# Refining an antibody against a bacterial mannose-6-phosphate isomerase domain

The target is a bacterial protein containing a mannose-6-phosphate isomerase type II C-terminal domain.

Target sequence: MANRVERPWGWFENLGSGDGYQVKRLCIHAGQRISLQRHRHRLEHWVVVAGDGELECDGERIAAAPGTTLLVPCGAIHRASAGPSDLLIVEVQRGDLLSEDDIERLADDYQRAPQP

The site consists mostly of loops and mixes charged side chains with small nonpolar patches. The binder is an antibody Fv.

Starting sequences: VH: DVQLQESGPSLVKPSQTLSLTCSVTGDLIIYEPLSWIRKFPGNRLEYMGYVSYGGSTIYNPSLKSRISITRDTSKNQYYLDLNSVTTEDTATYYCANGGLEYWGQGTLVTVSA VL: DIVLTQSPATLSVTPGNSVSLSCRASQSVKVYLHWYQQKSHESPRLLIKYASKRESGIPSRFRGRGRGTRFRLSINSVETEDFGMYFCQQDRIFPDTFGGGTKLEIK

The two are predicted to dock like this:
Amino acid sequence: MANRVERPWGWFENLGSGDGYQVKRLCIHAGQRISLQRHRHRLEHWVVVAGDGELECDGERIAAAPGTTLLVPCGAIHRASAGPSDLLIVEVQRGDLLSEDDIERLADDYQRAPQP
Amino acid sequence: DVQLQESGPSLVKPSQTLSLTCSVTGDLIIYEPLSWIRKFPGNRLEYMGYVSYGGSTIYNPSLKSRISITRDTSKNQYYLDLNSVTTEDTATYYCANGGLEYWGQGTLVTVSA
Amino acid sequence: DIVLTQSPATLSVTPGNSVSLSCRASQSVKVYLHWYQQKSHESPRLLIKYASKRESGIPSRFRGRGRGTRFRLSINSVETEDFGMYFCQQDRIFPDTFGGGTKLEIK
Repeated sequence: MANRVERPWGWFENLGSGDGYQVKRLCIHAGQRISLQRHRHRLEHWVVVAGDGELECDGERIAAAPGTTLLVPCGAIHRASAGPSDLLIVEVQRGDLLSEDDIERLADDYQRAPQP
Repeated sequence: DVQLQESGPSLVKPSQTLSLTCSVTGDLIIYEPLSWIRKFPGNRLEYMGYVSYGGSTIYNPSLKSRISITRDTSKNQYYLDLNSVTTEDTATYYCANGGLEYWGQGTLVTVSA
Repeated sequence: DIVLTQSPATLSVTPGNSVSLSCRASQSVKVYLHWYQQKSHESPRLLIKYASKRESGIPSRFRGRGRGTRFRLSINSVETEDFGMYFCQQDRIFPDTFGGGTKLEIK
């Protein structure tokens, strides 16, 4: 697993990349969630491939189950939360500069977001 | 190809609401937020906020509850409302895409009694 | 808010000479610093994104460099159409902010 990156909520890994895109796999451990966040310089296409939970984008909440998809536009406020099992998401990021430095965290269970 | 154009009144009285429309032609806006920026006399630029494709709004804290950005997807139009204006709100107002790559021509709004 | 300080405020140059414009951020914006040109009665025109990536159609005499807190825009062999205002802008940390501008004028 050459590109797996550990995070407090689980991990992600790069599956491939090319000009203007990057493909990642995320695992959100049971009961965990990524930060409520936005990113200004990319959009994301999410596909849930395993597990259960909830996806949120721009105030809309949908149940996450295998086959659930979600488009996360640039600048949209979003979050993914795992239910009682690990939530596995494959995402395609599209943008001119694809970097984790683009993440702005609005709320975070692990104190990585600026306090209001 | 994307084109943006601001429209609205050029003169607004103090305490009133400044209301502008941004009309967009082209396909870029489908997945991008729409931003509003203003340029004050003296060449100071201020980013006012954006509305995302999904309708979330993010506003500059300096404008607090005075600002509202909305959209009508059926008309491909975006709206800026700025409440309780003063002469300090006199500026040229621009709409632009999320990356600020495409800007409208700008519209000067003067706030004067 | 992140303060972007541009210097000099005005830069007088004879066409054919080269110039360098500075933009300093009050805290790191990594590479999320962009350069715009604005001529009288026109909208801002994006020149450089992400500190150094020249936009399509921008002449190669425009070059950007820097990261973190210190950025420069260079114009090699200034041409008469280059005179006007130049702004830096950051969008790493909301709200986005702009520098105060550098006026490039004929000497």

The prefixes H: and L: mark the antibody's heavy and light chains, and residues without a prefix belong to the target. Numbering is sequential along each chain. All structures and binding outcomes here are computational estimates, and none has been measured. Each step is compared with the parent sequence, the best design so far.

## Step 1: H:S56F, L:Y32V and L:F94S

Predicted affinity falls after H:S56F, L:Y32V and L:F94S. In the parent, H:Ser56 hydrogen-bonds to Asp58, and L:Tyr32 lies against His41, Leu97, Asp101 and Asp102. The variant cannot be placed reliably, but losing the serine hydroxyl or the broad tyrosine ring could explain the drop.

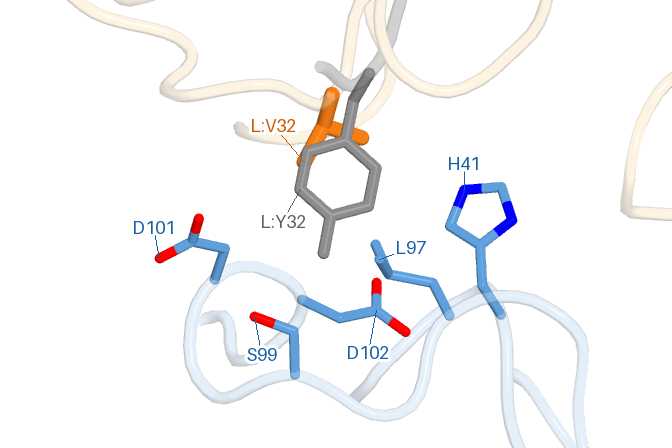
L:Y32V near His41, Leu97 and Asp101, with the old side chain gray, the new one orange and target residues blue. In every panel, a dashed line is a polar contact in that particular model; the discussion ignores those that don't recur across predictions.

## Step 2: H:Y50R and L:Y32E

The binder carrying H:Y50R and L:Y32E is predicted to bind far less well than the parent sequence. H:Tyr50 normally rests against Arg40 and hydrogen-bonds to the Gly75 backbone. The new geometry is uncertain, though repulsion is plausible: arginine would sit near Arg40, and glutamate near Asp101 and Asp102.

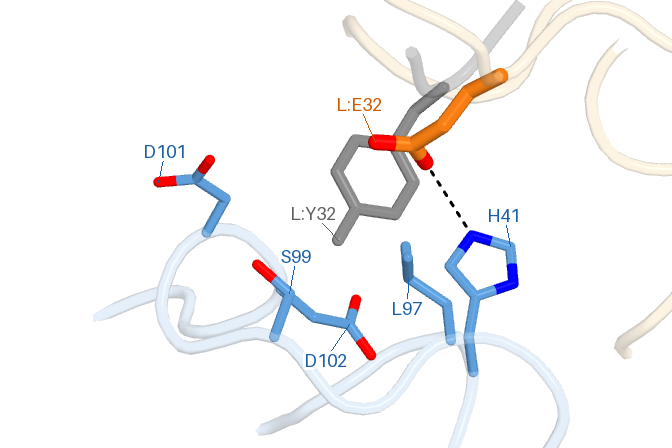
L:Y32E with His41, Leu97, Asp101 and Asp102.

## Step 3: H:Y31L and L:Y50W

Relative to the parent sequence, H:Y31L and L:Y50W greatly weaken the modelled association. H:Tyr31 covers Leu71, while L:Tyr50 hydrogen-bonds to His41 and touches Leu97. Leucine may reach less far and tryptophan may fit poorly, but no dependable structure confirms either idea.

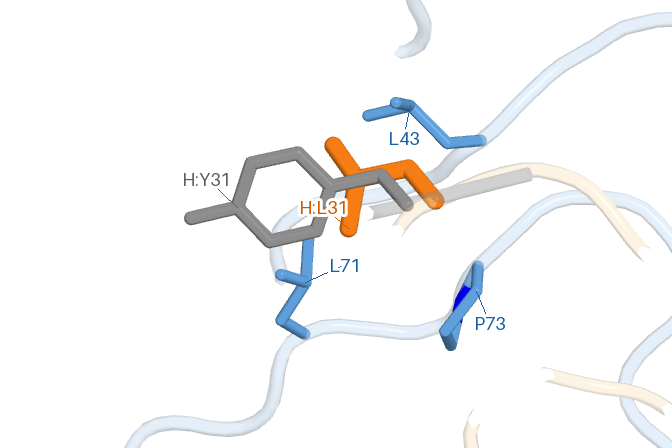
H:Y31L beside Leu43, Leu71 and Pro73.

## Step 4: H:G99L and L:K53R

With H:G99L and L:K53R, the binder's predicted hold on the target tightens. H:Gly99 in CDR-H3 has no lasting contact, whereas leucine reaches His41. In CDR-L2, lysine only grazes Asp96, while arginine hydrogen-bonds to its backbone. Filling unused space and adding a polar link may both help. This variant becomes the parent sequence.

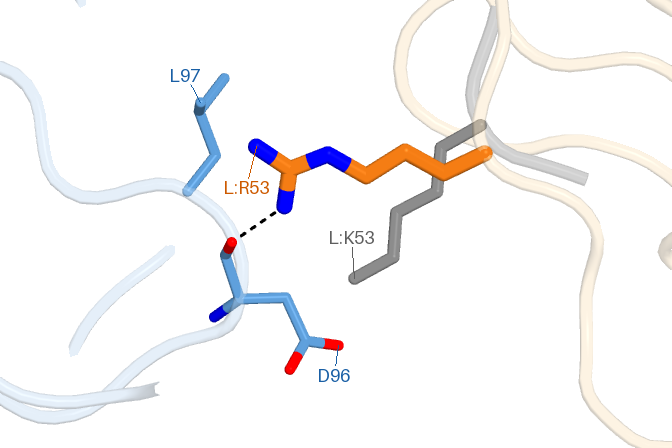
L:K53R next to Asp96 and Leu97.

## Step 5: L:Y32F and L:F94L

Swapping in L:Y32F and L:F94L is expected to give a weaker binder. L:Phe32 keeps the tyrosine's partners, and L:Leu94 skims Arg38, Arg40 and Glu104 as phenylalanine does. Elsewhere, H:Tyr50 stops packing against Gly75, and the H:Gly98 backbone gains a hydrogen bond to Arg40. These mixed shifts do not clearly explain the loss.

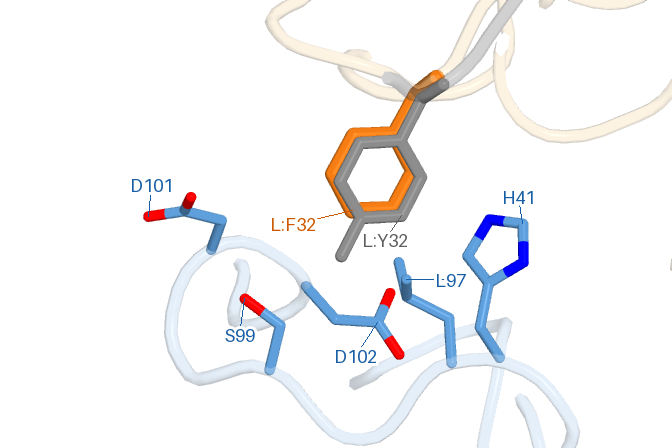
L:Y32F among His41, Leu97, Asp101 and Asp102.

## Step 6: H:Y50D, H:S56K and L:Y50L

After H:Y50D, H:S56K and L:Y50L, computed affinity drops sharply. H:Asp50 forms a salt bridge with Arg38 but gives up Arg40 and Gly75. H:Lys56 touches Asp58 without serine's hydrogen bond, and L:Leu50 loses His41. H:Leu99 does gain contact with Arg40, but the gains apparently cannot replace the lost packing and hydrogen bonds.

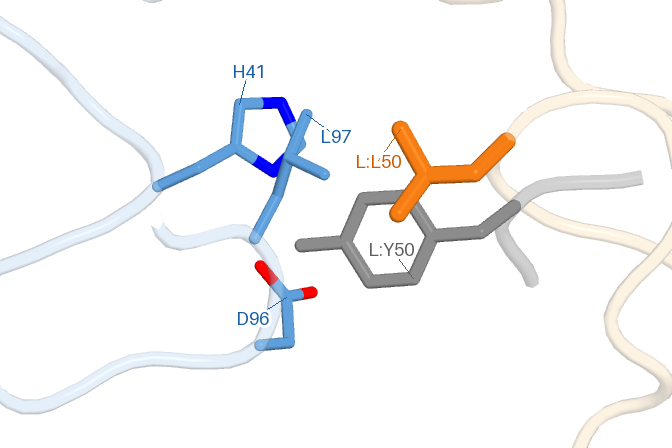
L:Y50L with His41, Asp96 and Leu97.

## Step 7: H:I58L and L:Y32D

Carrying H:I58L and L:Y32D, the binder falls far short of the parent sequence in predicted binding. No trustworthy arrangement emerges. Leucine reshapes a side chain that meets Arg38, while aspartate removes a ring and may repel Asp101 and Asp102, as suspected for glutamate in step 2.

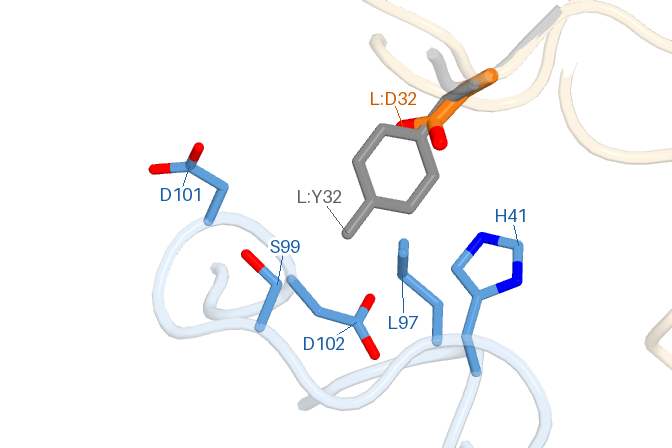
L:Y32D near His41, Leu97, Asp101 and Asp102.

## Step 8: H:Y53P, H:I58Y and L:D96S

Together, H:Y53P, H:I58Y and L:D96S make the predicted association much weaker. The parent sets H:Tyr53 against Pro73 and pairs L:Asp96 with Arg40. The variant's contacts are unresolved, but serine cannot keep that salt bridge, and proline may distort CDR-H2.

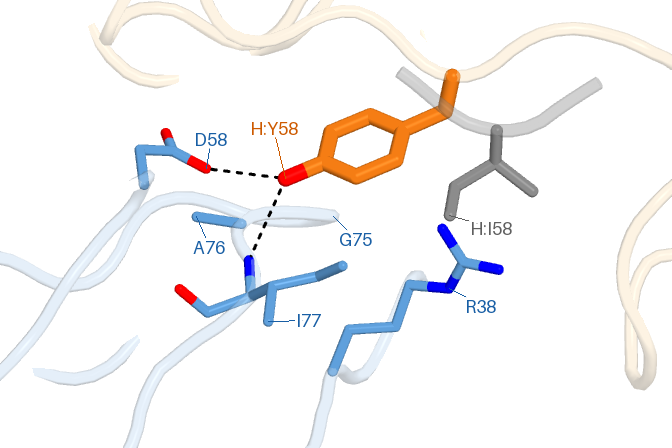
H:I58Y with Arg38, Gly75 and Ile77.

## Step 9: H:Y50S, H:G55K and L:R53K

With H:Y50S, H:G55K and L:R53K, the modelled hold loosens greatly. H:Ser50 loses the tyrosine's contacts with Arg40 and Gly75. H:Lys55 stays marginal to Asp58, and L:Lys53 retains the bond to the Asp96 backbone. The missing tyrosine is the likeliest cause, although this step does not isolate it.

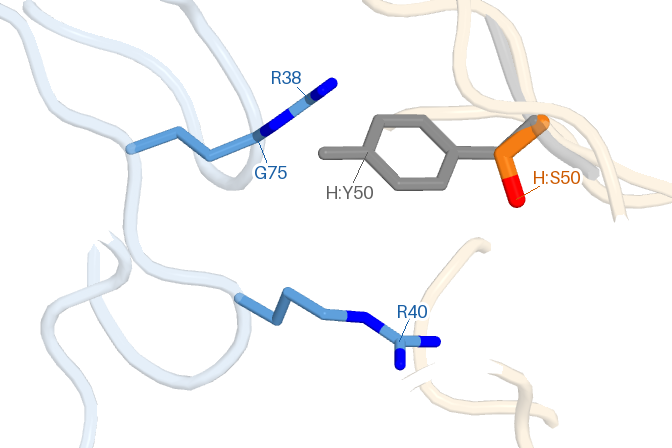
H:Y50S beside Arg38, Arg40 and Gly75.

## Step 10: H:S52R, H:S56R and L:F94S

Introducing H:S52R, H:S56R and L:F94S leaves a much weaker predicted binder. In the parent, both heavy-chain serines hydrogen-bond to Asp58. H:Arg52 now forms a salt bridge with it, and H:Arg56 bonds to its backbone. Despite further gains elsewhere, H:Gly54 loses Asp58 and H:Tyr50 loses Gly75, suggesting that long side chains disturb a closely fitted loop.

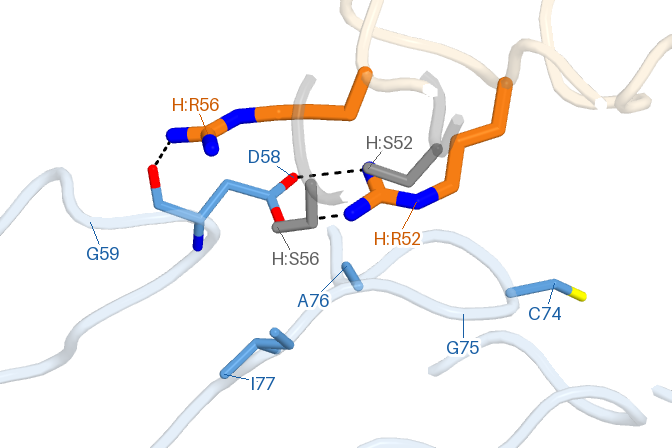
H:S52R and H:S56R around Asp58, Gly75 and Ala76.

## Step 11: L:Y50H and L:R92S

Expected affinity after L:Y50H and L:R92S is far lower. L:Arg92 only brushes Asp101 in the parent, whereas L:Tyr50 engages His41, Asp96 and Leu97. Histidine may be too short to do the same, though the modelled complex is too uncertain to tell.

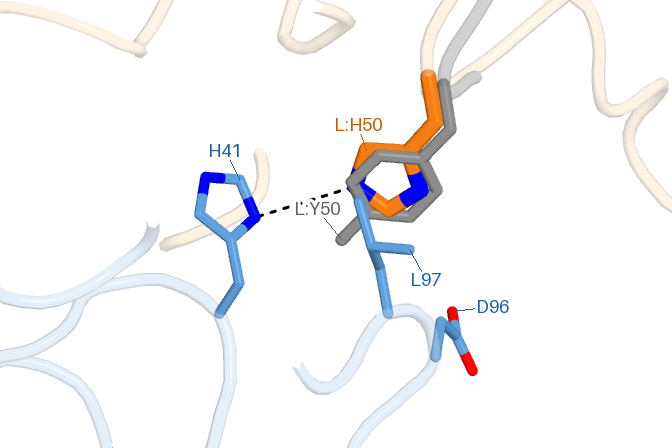
L:Y50H near His41, Asp96 and Leu97.

## Step 12: L:K30T, L:D91M and L:F94K

The variant with L:K30T, L:D91M and L:F94K is predicted to underperform the parent sequence by a wide margin. L:Thr30 loses the salt bridge to Asp101, and L:Met91 trades a hydrogen bond to His41 for packing. New links from L:Lys94 to Glu104 and from H:Gly98 to Arg40 seem insufficient to compensate.

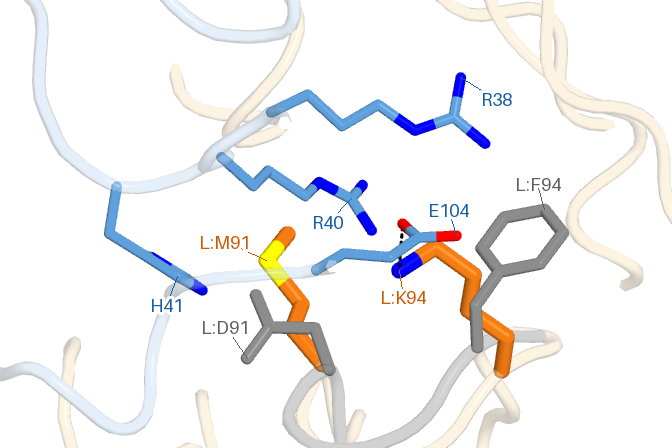
L:D91M and L:F94K with Arg38, Arg40, His41 and Glu104.

## Step 13: H:Y53V, L:K30N and L:V31T

Compared with the parent sequence, H:Y53V, L:K30N and L:V31T weaken the computed association. H:Val53 still meets Pro73, and L:Thr31 remains at the fringe of Leu97. L:Asn30 replaces the Asp101 salt bridge with a neutral hydrogen bond. Along with step 12, this suggests that a positive charge is useful there.

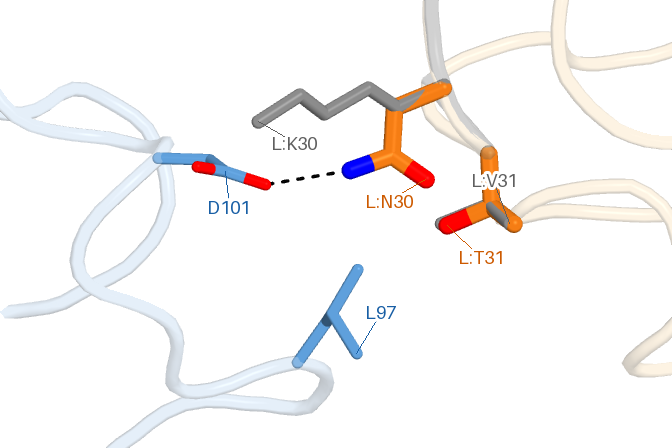
L:K30N and L:V31T beside Leu97 and Asp101.

## Step 14: H:G54N, H:I58Y and L:D96A

With H:G54N, H:I58Y and L:D96A, the predicted grip becomes far looser. The new contacts cannot be assigned with confidence. Alanine removes the charge paired with Arg40, and asparagine may disturb the backbone through which H:Gly54 bonds to Asp58. As in step 8, the effect of H:Tyr58 cannot be separated from the loss of L:Asp96.

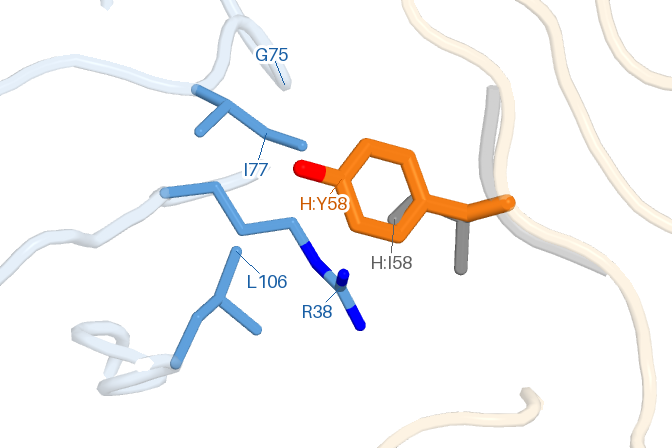
H:I58Y, laid onto the earlier design's pose, with Arg38, Gly75, Ile77 and Leu106.

## Step 15: H:I58F, L:R92V and L:F94L

Swapping in H:I58F, L:R92V and L:F94L gives a stronger predicted binder. H:Phe58 keeps the Arg38 contact, offering a flat ring that suits arginine's planar end. L:Val92 remains peripheral, while L:Leu94 now settles against Arg40. H:Gly98 and H:Leu99 also engage Arg40, and H:Ser56 gains a hydrogen bond to the Ile77 backbone.

Since L:F94L also appears in the unfavorable step 5, any benefit probably depends on the accompanying changes. All three changes enter the parent sequence.

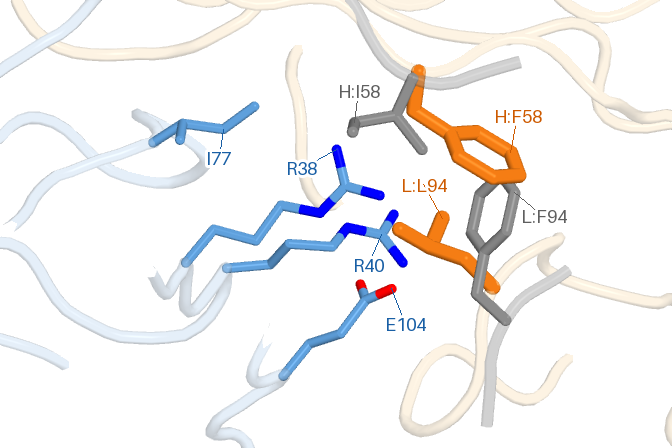
L:F94L and H:I58F with Arg38, Arg40, Ile77 and Glu104.

## Step 16: H:Y53F, H:G98P and L:Y50W

After H:Y53F, H:G98P and L:Y50W, predicted affinity falls steeply. With no reliable placement, chemistry offers the only clues. Proline restricts the backbone that H:Gly98 uses to bond to Arg40, and tryptophan again removes the L:Tyr50 hydroxyl near His41.

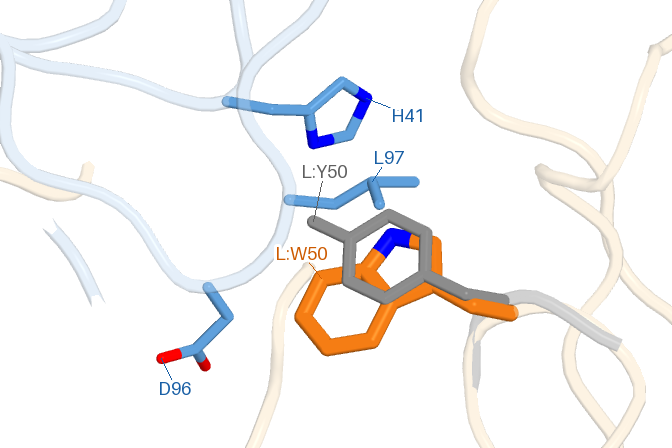
L:Y50W beside His41, Asp96 and Leu97.

## Step 17: H:P33G and L:Y32F

The binder carrying H:P33G and L:Y32F roughly matches the parent sequence in predicted binding. Glycine gives up contact with Cys74, and L:Asp91 loses a backbone hydrogen bond to His41. L:Phe32 preserves the tyrosine's packing, suggesting that in this background the ring matters more than its hydroxyl. The parent is kept.

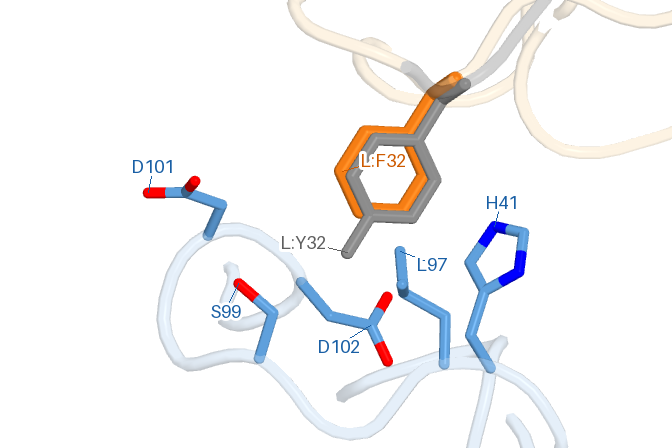
L:Y32F with His41, Leu97, Asp101 and Asp102.

## The resulting design and what the target favors

The best design comes from step 15 and carries H:I58F, H:G99L, L:K53R, L:R92V and L:F94L. It is predicted to bind far better than the start, with moderate confidence in the modelled interface.

Final sequences: VH: DVQLQESGPSLVKPSQTLSLTCSVTGDLIIYEPLSWIRKFPGNRLEYMGYVSYGGSTFYNPSLKSRISITRDTSKNQYYLDLNSVTTEDTATYYCANGLLEYWGQGTLVTVSA VL: DIVLTQSPATLSVTPGNSVSLSCRASQSVKVYLHWYQQKSHESPRLLIKYASRRESGIPSRFRGRGRGTRFRLSINSVETEDFGMYFCQQDVILPDTFGGGTKLEIK

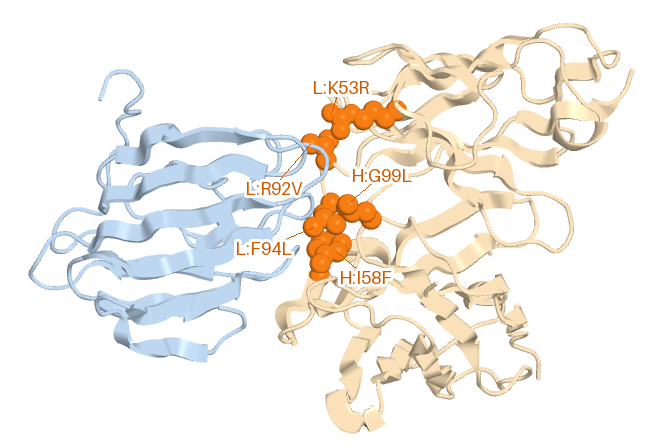
The final complex, with the target pale blue, the binder pale orange and side chains that differ from the start as orange spheres.

The predictions favor close packing around Arg38, Arg40 and His41, supplied by H:Phe58, H:Leu99 and L:Leu94. They also favor keeping H:Tyr50 and L:Tyr50, which combine rings with hydrogen bonds, and an aromatic residue at L:32. Near Asp58, they prefer the compact H:Ser52, H:Gly54 and H:Ser56. The polar pairings to preserve are L:Asp96 with Arg40, L:Lys30 with Asp101, L:Asp91 with His41, and L:Arg53 with the backbone of the target's Asp96.

The predictions discourage acidic residues at L:32, bulky replacements for the serines near Asp58, and new salt bridges made at the expense of existing contacts. Because every step combines changes, each single-position preference remains an inference.